# Mutating an antibody Fv against a putative bacterial pterin-4-alpha-carbinolamine dehydratase

Target sequence: MASRQVLDAATVSMALEGLPGWKADGNATISKHFEFDSHITAMGFVVKVAMAAEVMDHHPDLRIVYNKVDITLSTHDAGGVTALDMELAGKIDSSA

Starting Fv, numbered sequentially along each chain: VH: QITLKESGPTLVKPTQTLTLTCTVSGFSLTDYSVHWIRQPPGKALEWLGVILYVGVKFYNAAFMSRLTITKDNSKNQVVLTMNNMDPVDTATYYCARSENAFYRLDYWGQGTLVTVSS VL: DIQMTQSPSSLSASVGDRVTITCKASQDIDDYLAWYQQKPGKAPKLLIYDASTRYTGVPDRFSGSGYGTDFTFTISSLQPEDIATYFCQQLYDVNQTFGQGTKLEIK

Backbone model:
Amino acid sequence: MASRQVLDAATVSMALEGLPGWKADGNATISKHFEFDSHITAMGFVVKVAMAAEVMDHHPDLRIVYNKVDITLSTHDAGGVTALDMELAGKIDSSA
Amino acid sequence: QITLKESGPTLVKPTQTLTLTCTVSGFSLTDYSVHWIRQPPGKALEWLGVILYVGVKFYNAAFMSRLTITKDNSKNQVVLTMNNMDPVDTATYYCARSENAFYRLDYWGQGTLVTVSS
Amino acid sequence: DIQMTQSPSSLSASVGDRVTITCKASQDIDDYLAWYQQKPGKAPKLLIYDASTRYTGVPDRFSGSGYGTDFTFTISSLQPEDIATYFCQQLYDVNQTFGQGTKLEIK
Repeated sequence: MASRQVLDAATVSMALEGLPGWKADGNATISKHFEFDSHITAMGFVVKVAMAAEVMDHHPDLRIVYNKVDITLSTHDAGGVTALDMELAGKIDSSA
Repeated sequence: QITLKESGPTLVKPTQTLTLTCTVSGFSLTDYSVHWIRQPPGKALEWLGVILYVGVKFYNAAFMSRLTITKDNSKNQVVLTMNNMDPVDTATYYCARSENAFYRLDYWGQGTLVTVSS
Repeated sequence: DIQMTQSPSSLSASVGDRVTITCKASQDIDDYLAWYQQKPGKAPKLLIYDASTRYTGVPDRFSGSGYGTDFTFTISSLQPEDIATYFCQQLYDVNQTFGQGTKLEIK
């Protein structure tokens, strides 16, 4: 089982260089905004994200407004951003 | 059969840039992360950094100003670039894989000795 | 950085002996510890992960234990083919660190 150690803010910032469009709130969360052509295209993306999250047993905070999806990641039981959040962020980008 | 193999120059001069390539077989770089580790003669192994299967990178803070790790998933290659080499950087350089970001290194390359001298 | 202090640095033992090698972490790393075997001129091989779980194909004579800061690697009955250097690795922190290694020789 990979470590759930909280990354410090500098490490989060460095890791986000490999995740274009993701933004950090220190080491508390990372988030990204997605826009799609339609509601149904946005929902298709959300289903792919949910499947990736379920396989990892690590789930995002999702906000869906018509064709827009806002995703926020954190490892709540660790109290901040971990490497699991970075892995899921990469899988989310691959689903878009 | 899972393999990793390091290739590149065995001798570099001080101040030069080292480029090493890890060529992998038997697995996909979209499924596994690849680490670089080195061992100076007679000394402990030193972890240099990792490129995750998703493309996120982490570096050892002591080296991050001179280190770049990149990959080409379609060529099965992970590339280490280390600038401003010094004789203290003489070491055997290894690549190794892991399933997740910071997990066991289940397969290692055979290593390549890089000597830094005038 | 989390420092891993391995002891002894070298060890000589007879075939059939029980061999014990220790790693001590400078802070609590739970069970995020692996053990590797490296024979001269060869790639390192993973033996133990999660402090105590044998990797696939690893003989029963190899075992690991520990949690927190103190970890032990044991070869229950030393075999001639076990001549190698053994080292631990912590996987708790981003900056992964290794013990300095224990060179094991047969008398």

All structures and outcomes here are computed predictions, and none has been tested experimentally.

## Round 1: heavy-chain valine 56 to isoleucine, alanine 101 to proline, tyrosine 103 to phenylalanine

With these mutations, the starting baseline's hold is predicted to loosen greatly. No reliable pose emerges. Proline lacks an amide hydrogen and may break Ala101's backbone hydrogen bond to target Glu87, while phenylalanine lacks the hydroxyl that bonds to target Met1.

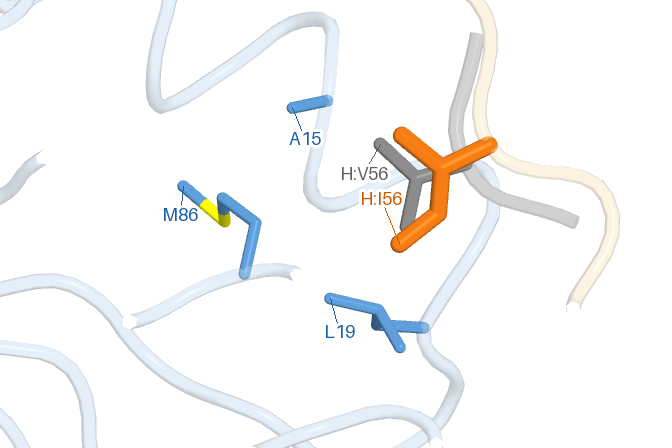
Heavy-chain valine 56 (gray) to isoleucine (orange), with target Ala15, Leu19 and Met86 (blue). Throughout, dashed lines are the polar contacts of just the one model drawn; some don't hold up in repeat predictions, and the text doesn't count them.

## Round 2: heavy-chain valine 54 to lysine, asparagine 100 to aspartate, phenylalanine 102 to arginine, tyrosine 103 to leucine

This mutant looks like a large step backward, and its placement is uncertain. Val54 previously rested against target Glu87 and Gly90, and Phe102 against target Ala83. Long, charged replacements may suit such close packing poorly.

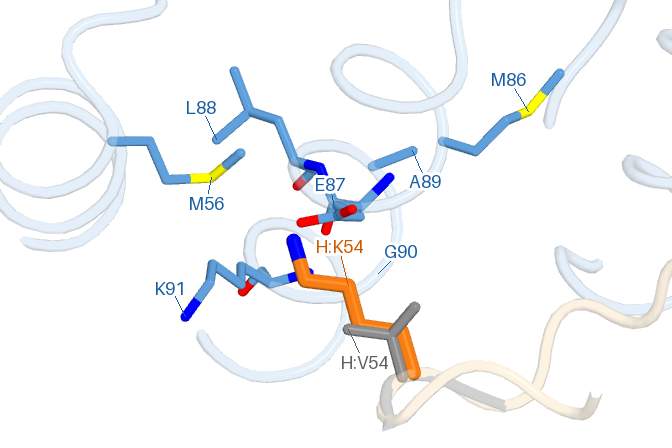
Heavy-chain valine 54 to lysine, overlaid on the earlier pose near target Glu87, Gly90 and Lys91.

## Round 3: heavy-chain valine 56 to isoleucine, tyrosine 59 to threonine; light-chain leucine 91 to isoleucine, valine 94 to serine

The combination is likely a major setback. Isoleucine may crowd Val56's site on target Ala15, Leu19 and Met86, and serine may weaken Val94's packing against target Thr11, but no dependable pose confirms either.

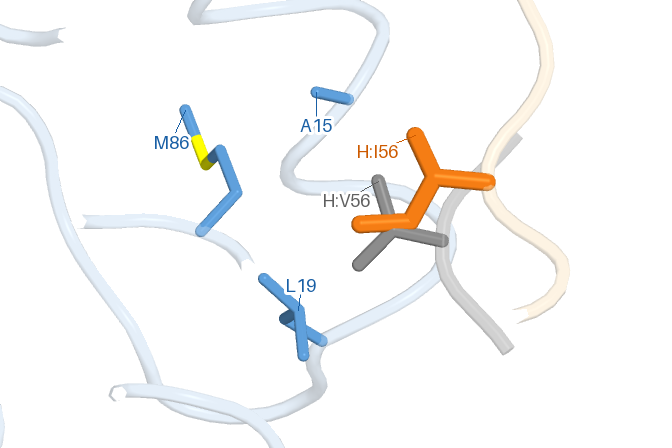
Heavy-chain valine 56 to isoleucine, beside target Ala15, Leu19 and Met86.

## Round 4: heavy-chain tyrosine 53 to arginine, lysine 57 to glutamate, phenylalanine 58 to methionine, phenylalanine 102 to isoleucine

Against the baseline, the prediction is far worse, with no settled pose. Losing three aromatic rings plausibly costs packing: Tyr53 against target Glu87 and Lys91, Phe58 against target Leu7, Thr11 and Ala15, and Phe102 against target Ala83.

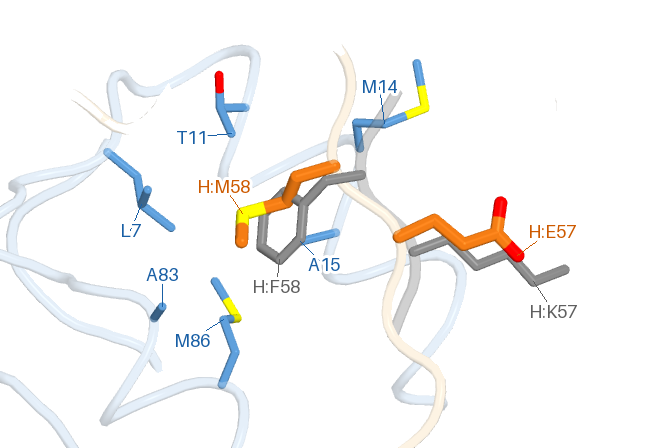
Heavy-chain phenylalanine 58 to methionine and lysine 57 to glutamate, near target Leu7, Thr11 and Ala15.

## Round 5: heavy-chain valine 56 to isoleucine, alanine 101 to glutamate; light-chain arginine 54 to leucine

Estimated affinity falls far below the baseline's. Ile56 keeps valine's partners, and light-chain position 54 stays off the interface. Glu101 trades the backbone bond to target Glu87 for bonds to target Met1 and Ala2, possibly through charge repulsion. Heavy-chain Tyr103 loses target Met1.

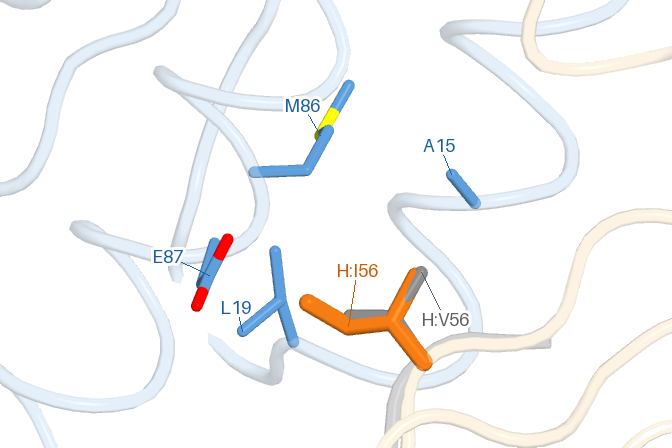
Heavy-chain valine 56 to isoleucine, with target Ala15, Leu19, Met86 and Glu87.

## Round 6: heavy-chain leucine 52 to valine, tyrosine 53 to leucine, tyrosine 103 to phenylalanine

With these substitutions, the modelled grip weakens sharply. The pose is unresolved, but both tyrosine hydroxyls are gone, presumably along with their hydrogen bonds to target Glu87 and Met1.

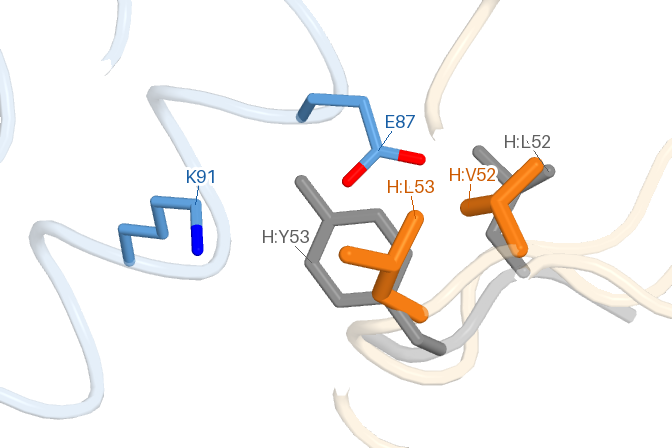
Heavy-chain tyrosine 53 to leucine and leucine 52 to valine, near target Glu87 and Lys91.

## Round 7: heavy-chain tyrosine 53 to lysine, phenylalanine 102 to tyrosine; light-chain aspartate 50 to glutamate, leucine 91 to phenylalanine

This variant looks like a step backward. Lys53 still touches target Glu87 but loses tyrosine's hydrogen bond to it and the packing against target Lys91. That may outweigh Tyr102's added contacts with target Ala2 and Ser3, and Glu50's new bond to target Met1.

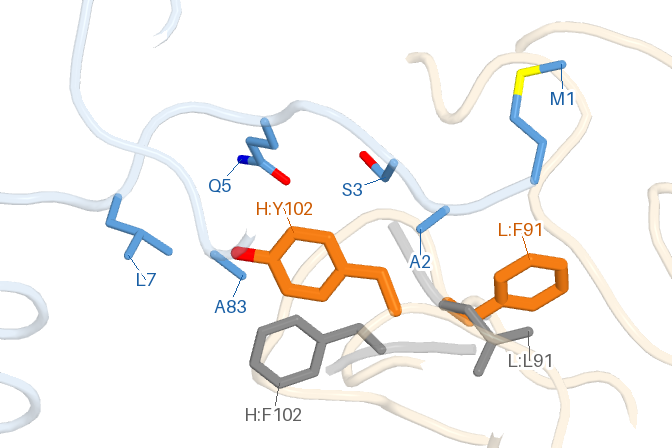
Heavy-chain phenylalanine 102 to tyrosine and light-chain leucine 91 to phenylalanine, near target Ala2, Ser3 and Ala83.

## Round 8: heavy-chain leucine 52 to arginine, alanine 101 to asparagine; light-chain tyrosine 92 to threonine

These mutations are likely a severe setback, leaving no trustworthy pose. The larger heavy-chain residues may crowd target Glu87, while threonine removes the ring lying against target Gln5.

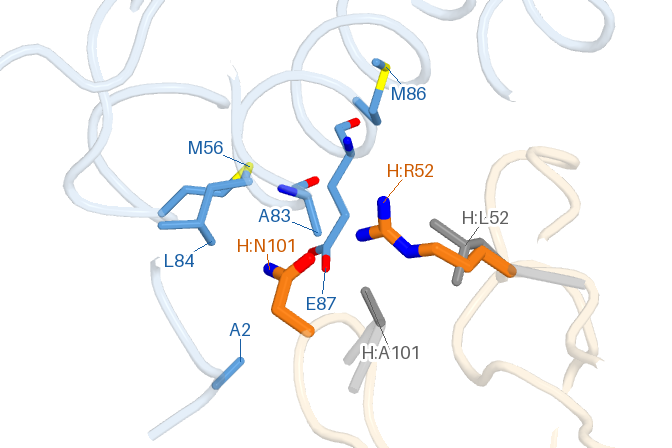
Heavy-chain alanine 101 to asparagine and leucine 52 to arginine, overlaid on the earlier pose near target Ala83 and Glu87.

## Round 9: heavy-chain tyrosine 53 to lysine, tyrosine 103 to isoleucine; light-chain tyrosine 92 to asparagine, valine 94 to threonine

Relative to the baseline, the computed result is far worse. The new contacts are uncertain, but the replaced tyrosines packed against target Glu87, Met1 and Gln5, and narrower side chains probably cover less surface.

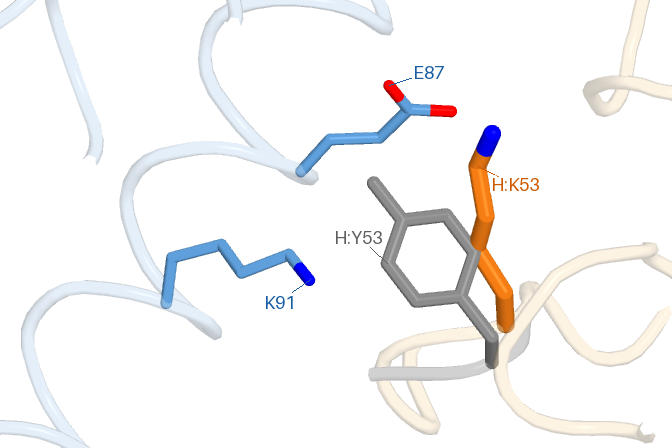
Heavy-chain tyrosine 53 to lysine, with target Glu87 and Lys91.

## Round 10: heavy-chain tyrosine 103 to tryptophan, aspartate 106 to histidine; light-chain aspartate 93 to asparagine, valine 94 to alanine

Affinity is estimated to be much lower than the baseline's. Tyr103 bonded to target Met1 and Val94 touched target Thr11, whereas neither aspartate made lasting contact. Without a reliable pose, the cause remains open.

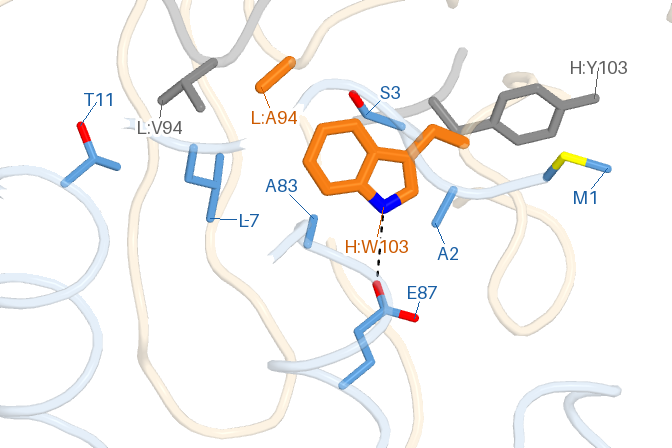
Heavy-chain tyrosine 103 to tryptophan and light-chain valine 94 to alanine, near target Met1, Thr11 and Ala83.

## Round 11: heavy-chain tyrosine 53 to lysine, lysine 57 to proline; light-chain valine 94 to tyrosine

With this set, the hold is expected to loosen drastically, and no clear pose forms. Besides the loss of Tyr53, proline may distort its loop, and Tyr94 may be too bulky beside target Thr11.

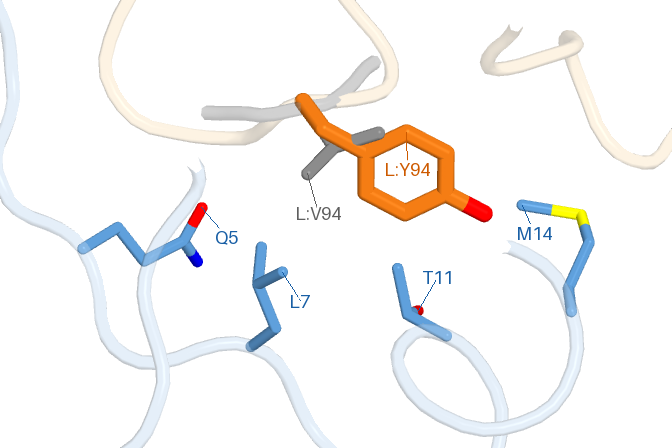
Light-chain valine 94 to tyrosine, near target Leu7, Thr11 and Met14.

## Round 12: heavy-chain alanine 101 to tyrosine, tyrosine 103 to leucine; light-chain aspartate 50 to valine, valine 94 to histidine

The mutant looks far weaker in prediction and cannot be placed reliably. Tyr101 may fit poorly beside target Glu87, and Leu103 cannot reproduce tyrosine's hydrogen bond to target Met1.

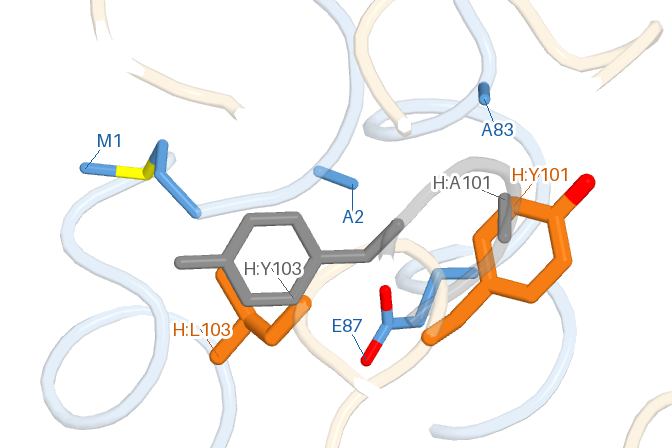
Heavy-chain alanine 101 to tyrosine and tyrosine 103 to leucine, near target Met1 and Glu87.

## Round 13: heavy-chain asparagine 100 to glutamine, phenylalanine 102 to glutamate, tyrosine 103 to tryptophan

This combination is likely an improvement and becomes the baseline. The longer Gln100 reaches a hydrogen bond with target Lys91. Glu102 leaves target Ala83 and takes over the bond to target Met1's backbone. Trp103 instead covers target Ala2 and Ala83 and hydrogen-bonds to target Glu87. Since tryptophan also appeared in round 10, any benefit probably depends on the accompanying mutations.

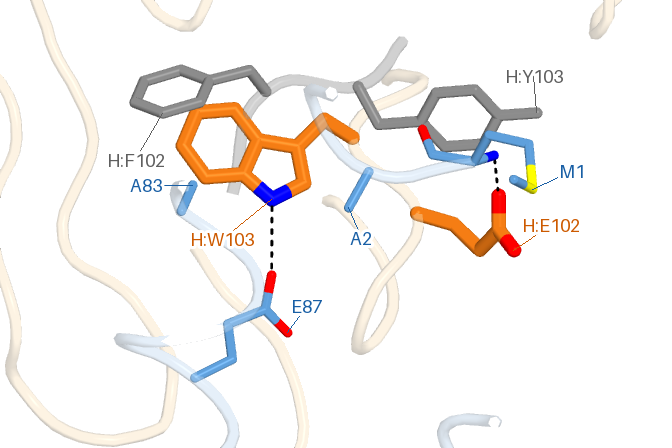
Heavy-chain tyrosine 103 to tryptophan and phenylalanine 102 to glutamate, with target Met1, Ala2, Ala83 and Glu87.

## Round 14: heavy-chain alanine 101 to serine; light-chain threonine 53 to asparagine, tyrosine 92 to phenylalanine

The prediction is about equivalent to the baseline, which stays. Ser101 adds a side-chain hydrogen bond to target Glu87 as heavy-chain Trp103 loses its own, perhaps an even exchange. Phe92 preserves packing against target Gln5, and Asn53 lies off the interface.

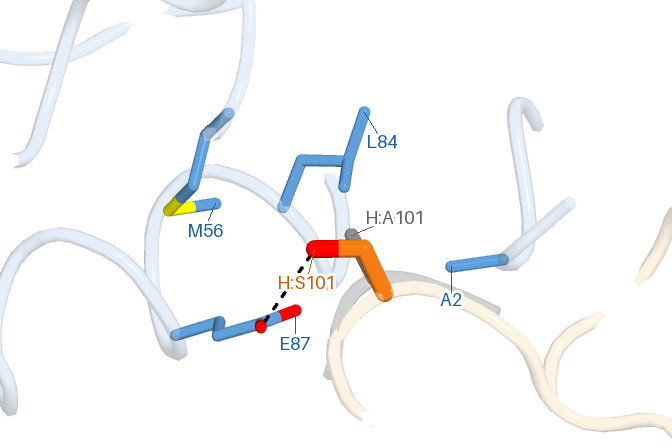
Heavy-chain alanine 101 to serine, near target Ala2 and Glu87.

## Round 15: heavy-chain glutamine 100 to tyrosine, alanine 101 to tyrosine; light-chain glutamine 27 to histidine

Estimated affinity is far below the baseline's. Both tyrosines pack against target Met56 and Glu87, but position 100 loses its hydrogen bond to target Lys91, and light-chain Tyr92 its backbone bond to target Arg4. These contacts do not fully explain so large a drop.

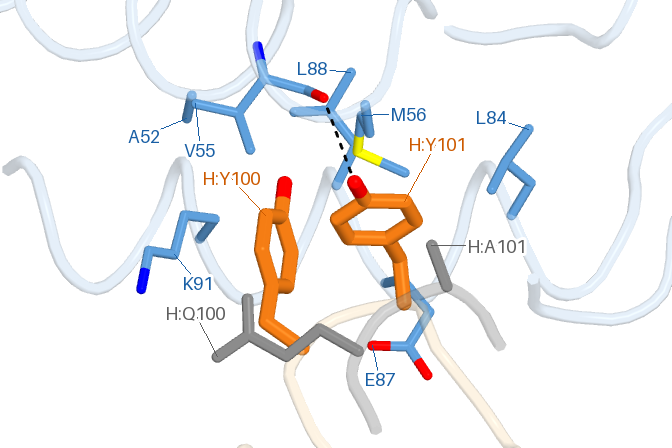
Heavy-chain glutamine 100 and alanine 101 to tyrosine, near target Met56, Glu87 and Lys91.

## Round 16: heavy-chain alanine 101 to serine; light-chain leucine 91 to aspartate, tyrosine 92 to phenylalanine, glutamine 96 to leucine

With these mutations, the hold is predicted to tighten, and all are carried forward. Where leucine only grazed the target, Asp91 forms a salt bridge with target Arg4. Phe92 and heavy-chain Trp103 pack against that arginine, while Ser101 bonds to it and to target Glu87. Heavy-chain Gln100 loses its bond to target Lys91, and Trp103 leaves target Ala2 and Ala83.

Ser101 and Phe92 brought no net gain in round 14, so the charge pair is a plausible explanation, although the noncontacting Leu96 could help indirectly.

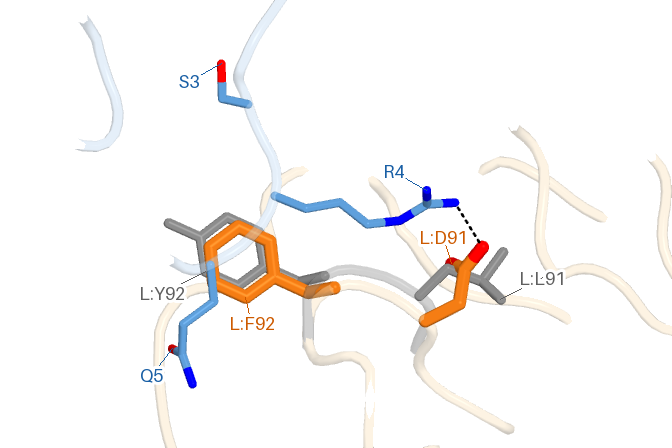
Light-chain tyrosine 92 to phenylalanine and leucine 91 to aspartate, with target Ser3, Arg4 and Gln5.

## Round 17: heavy-chain phenylalanine 58 to tryptophan, glutamine 100 to lysine, glutamate 102 to glutamine

This mutant looks like a large step backward, with no dependable pose. Tryptophan may overfill Phe58's largely hydrophobic site, and the added positive charge may repel target Lys91 and Arg4.

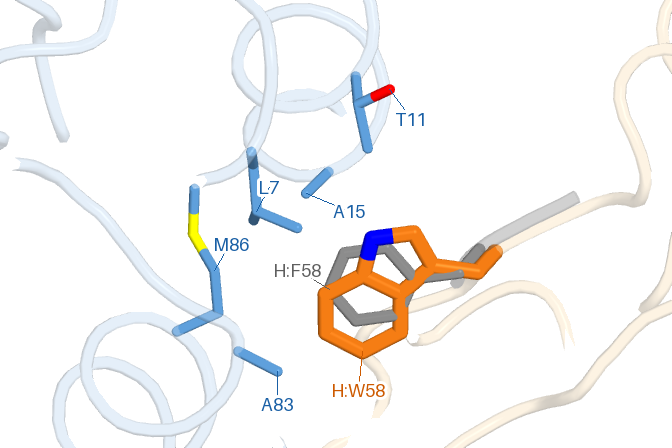
Heavy-chain phenylalanine 58 to tryptophan, with target Leu7, Thr11, Ala15, Ala83 and Met86.

## The resulting design

The best design, from round 16, also carries the round 13 mutations and is predicted to bind far better than the start.

Final sequence: VH: QITLKESGPTLVKPTQTLTLTCTVSGFSLTDYSVHWIRQPPGKALEWLGVILYVGVKFYNAAFMSRLTITKDNSKNQVVLTMNNMDPVDTATYYCARSEQSEWRLDYWGQGTLVTVSS VL: DIQMTQSPSSLSASVGDRVTITCKASQDIDDYLAWYQQKPGKAPKLLIYDASTRYTGVPDRFSGSGYGTDFTFTISSLQPEDIATYFCQQDFDVNLTFGQGTKLEIK

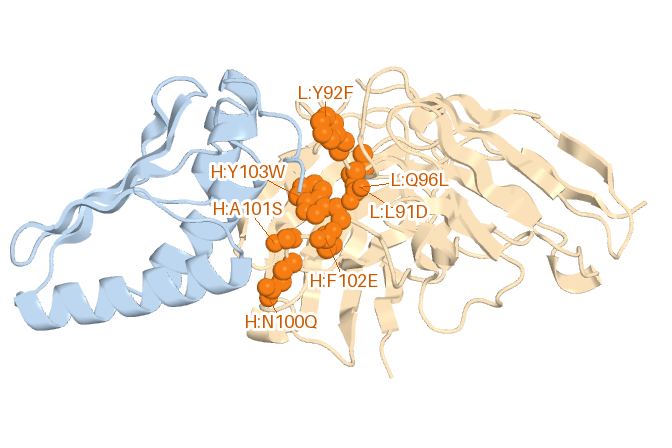
The final complex, with the target pale blue, the binder pale orange and mutated side chains as orange spheres.

No mutation was tried alone, so individual preferences are inferred. Along the target's helices, the predictions favor hydrophobic heavy-chain Val56 and Phe58 against target Ala15 and Met86, and hydroxyl-bearing heavy-chain Tyr53 and Ser101 at target Glu87. Around target Arg4, they favor acidic light-chain Asp91 together with the rings of light-chain Tyr32 and Phe92 and heavy-chain Trp103.

They disfavor combinations that replace heavy-chain Tyr53 or Phe58, enlarge heavy-chain Val56, put anything larger than serine at heavy-chain 101, or replace the compact, nonpolar light-chain Val94 beside target Leu7.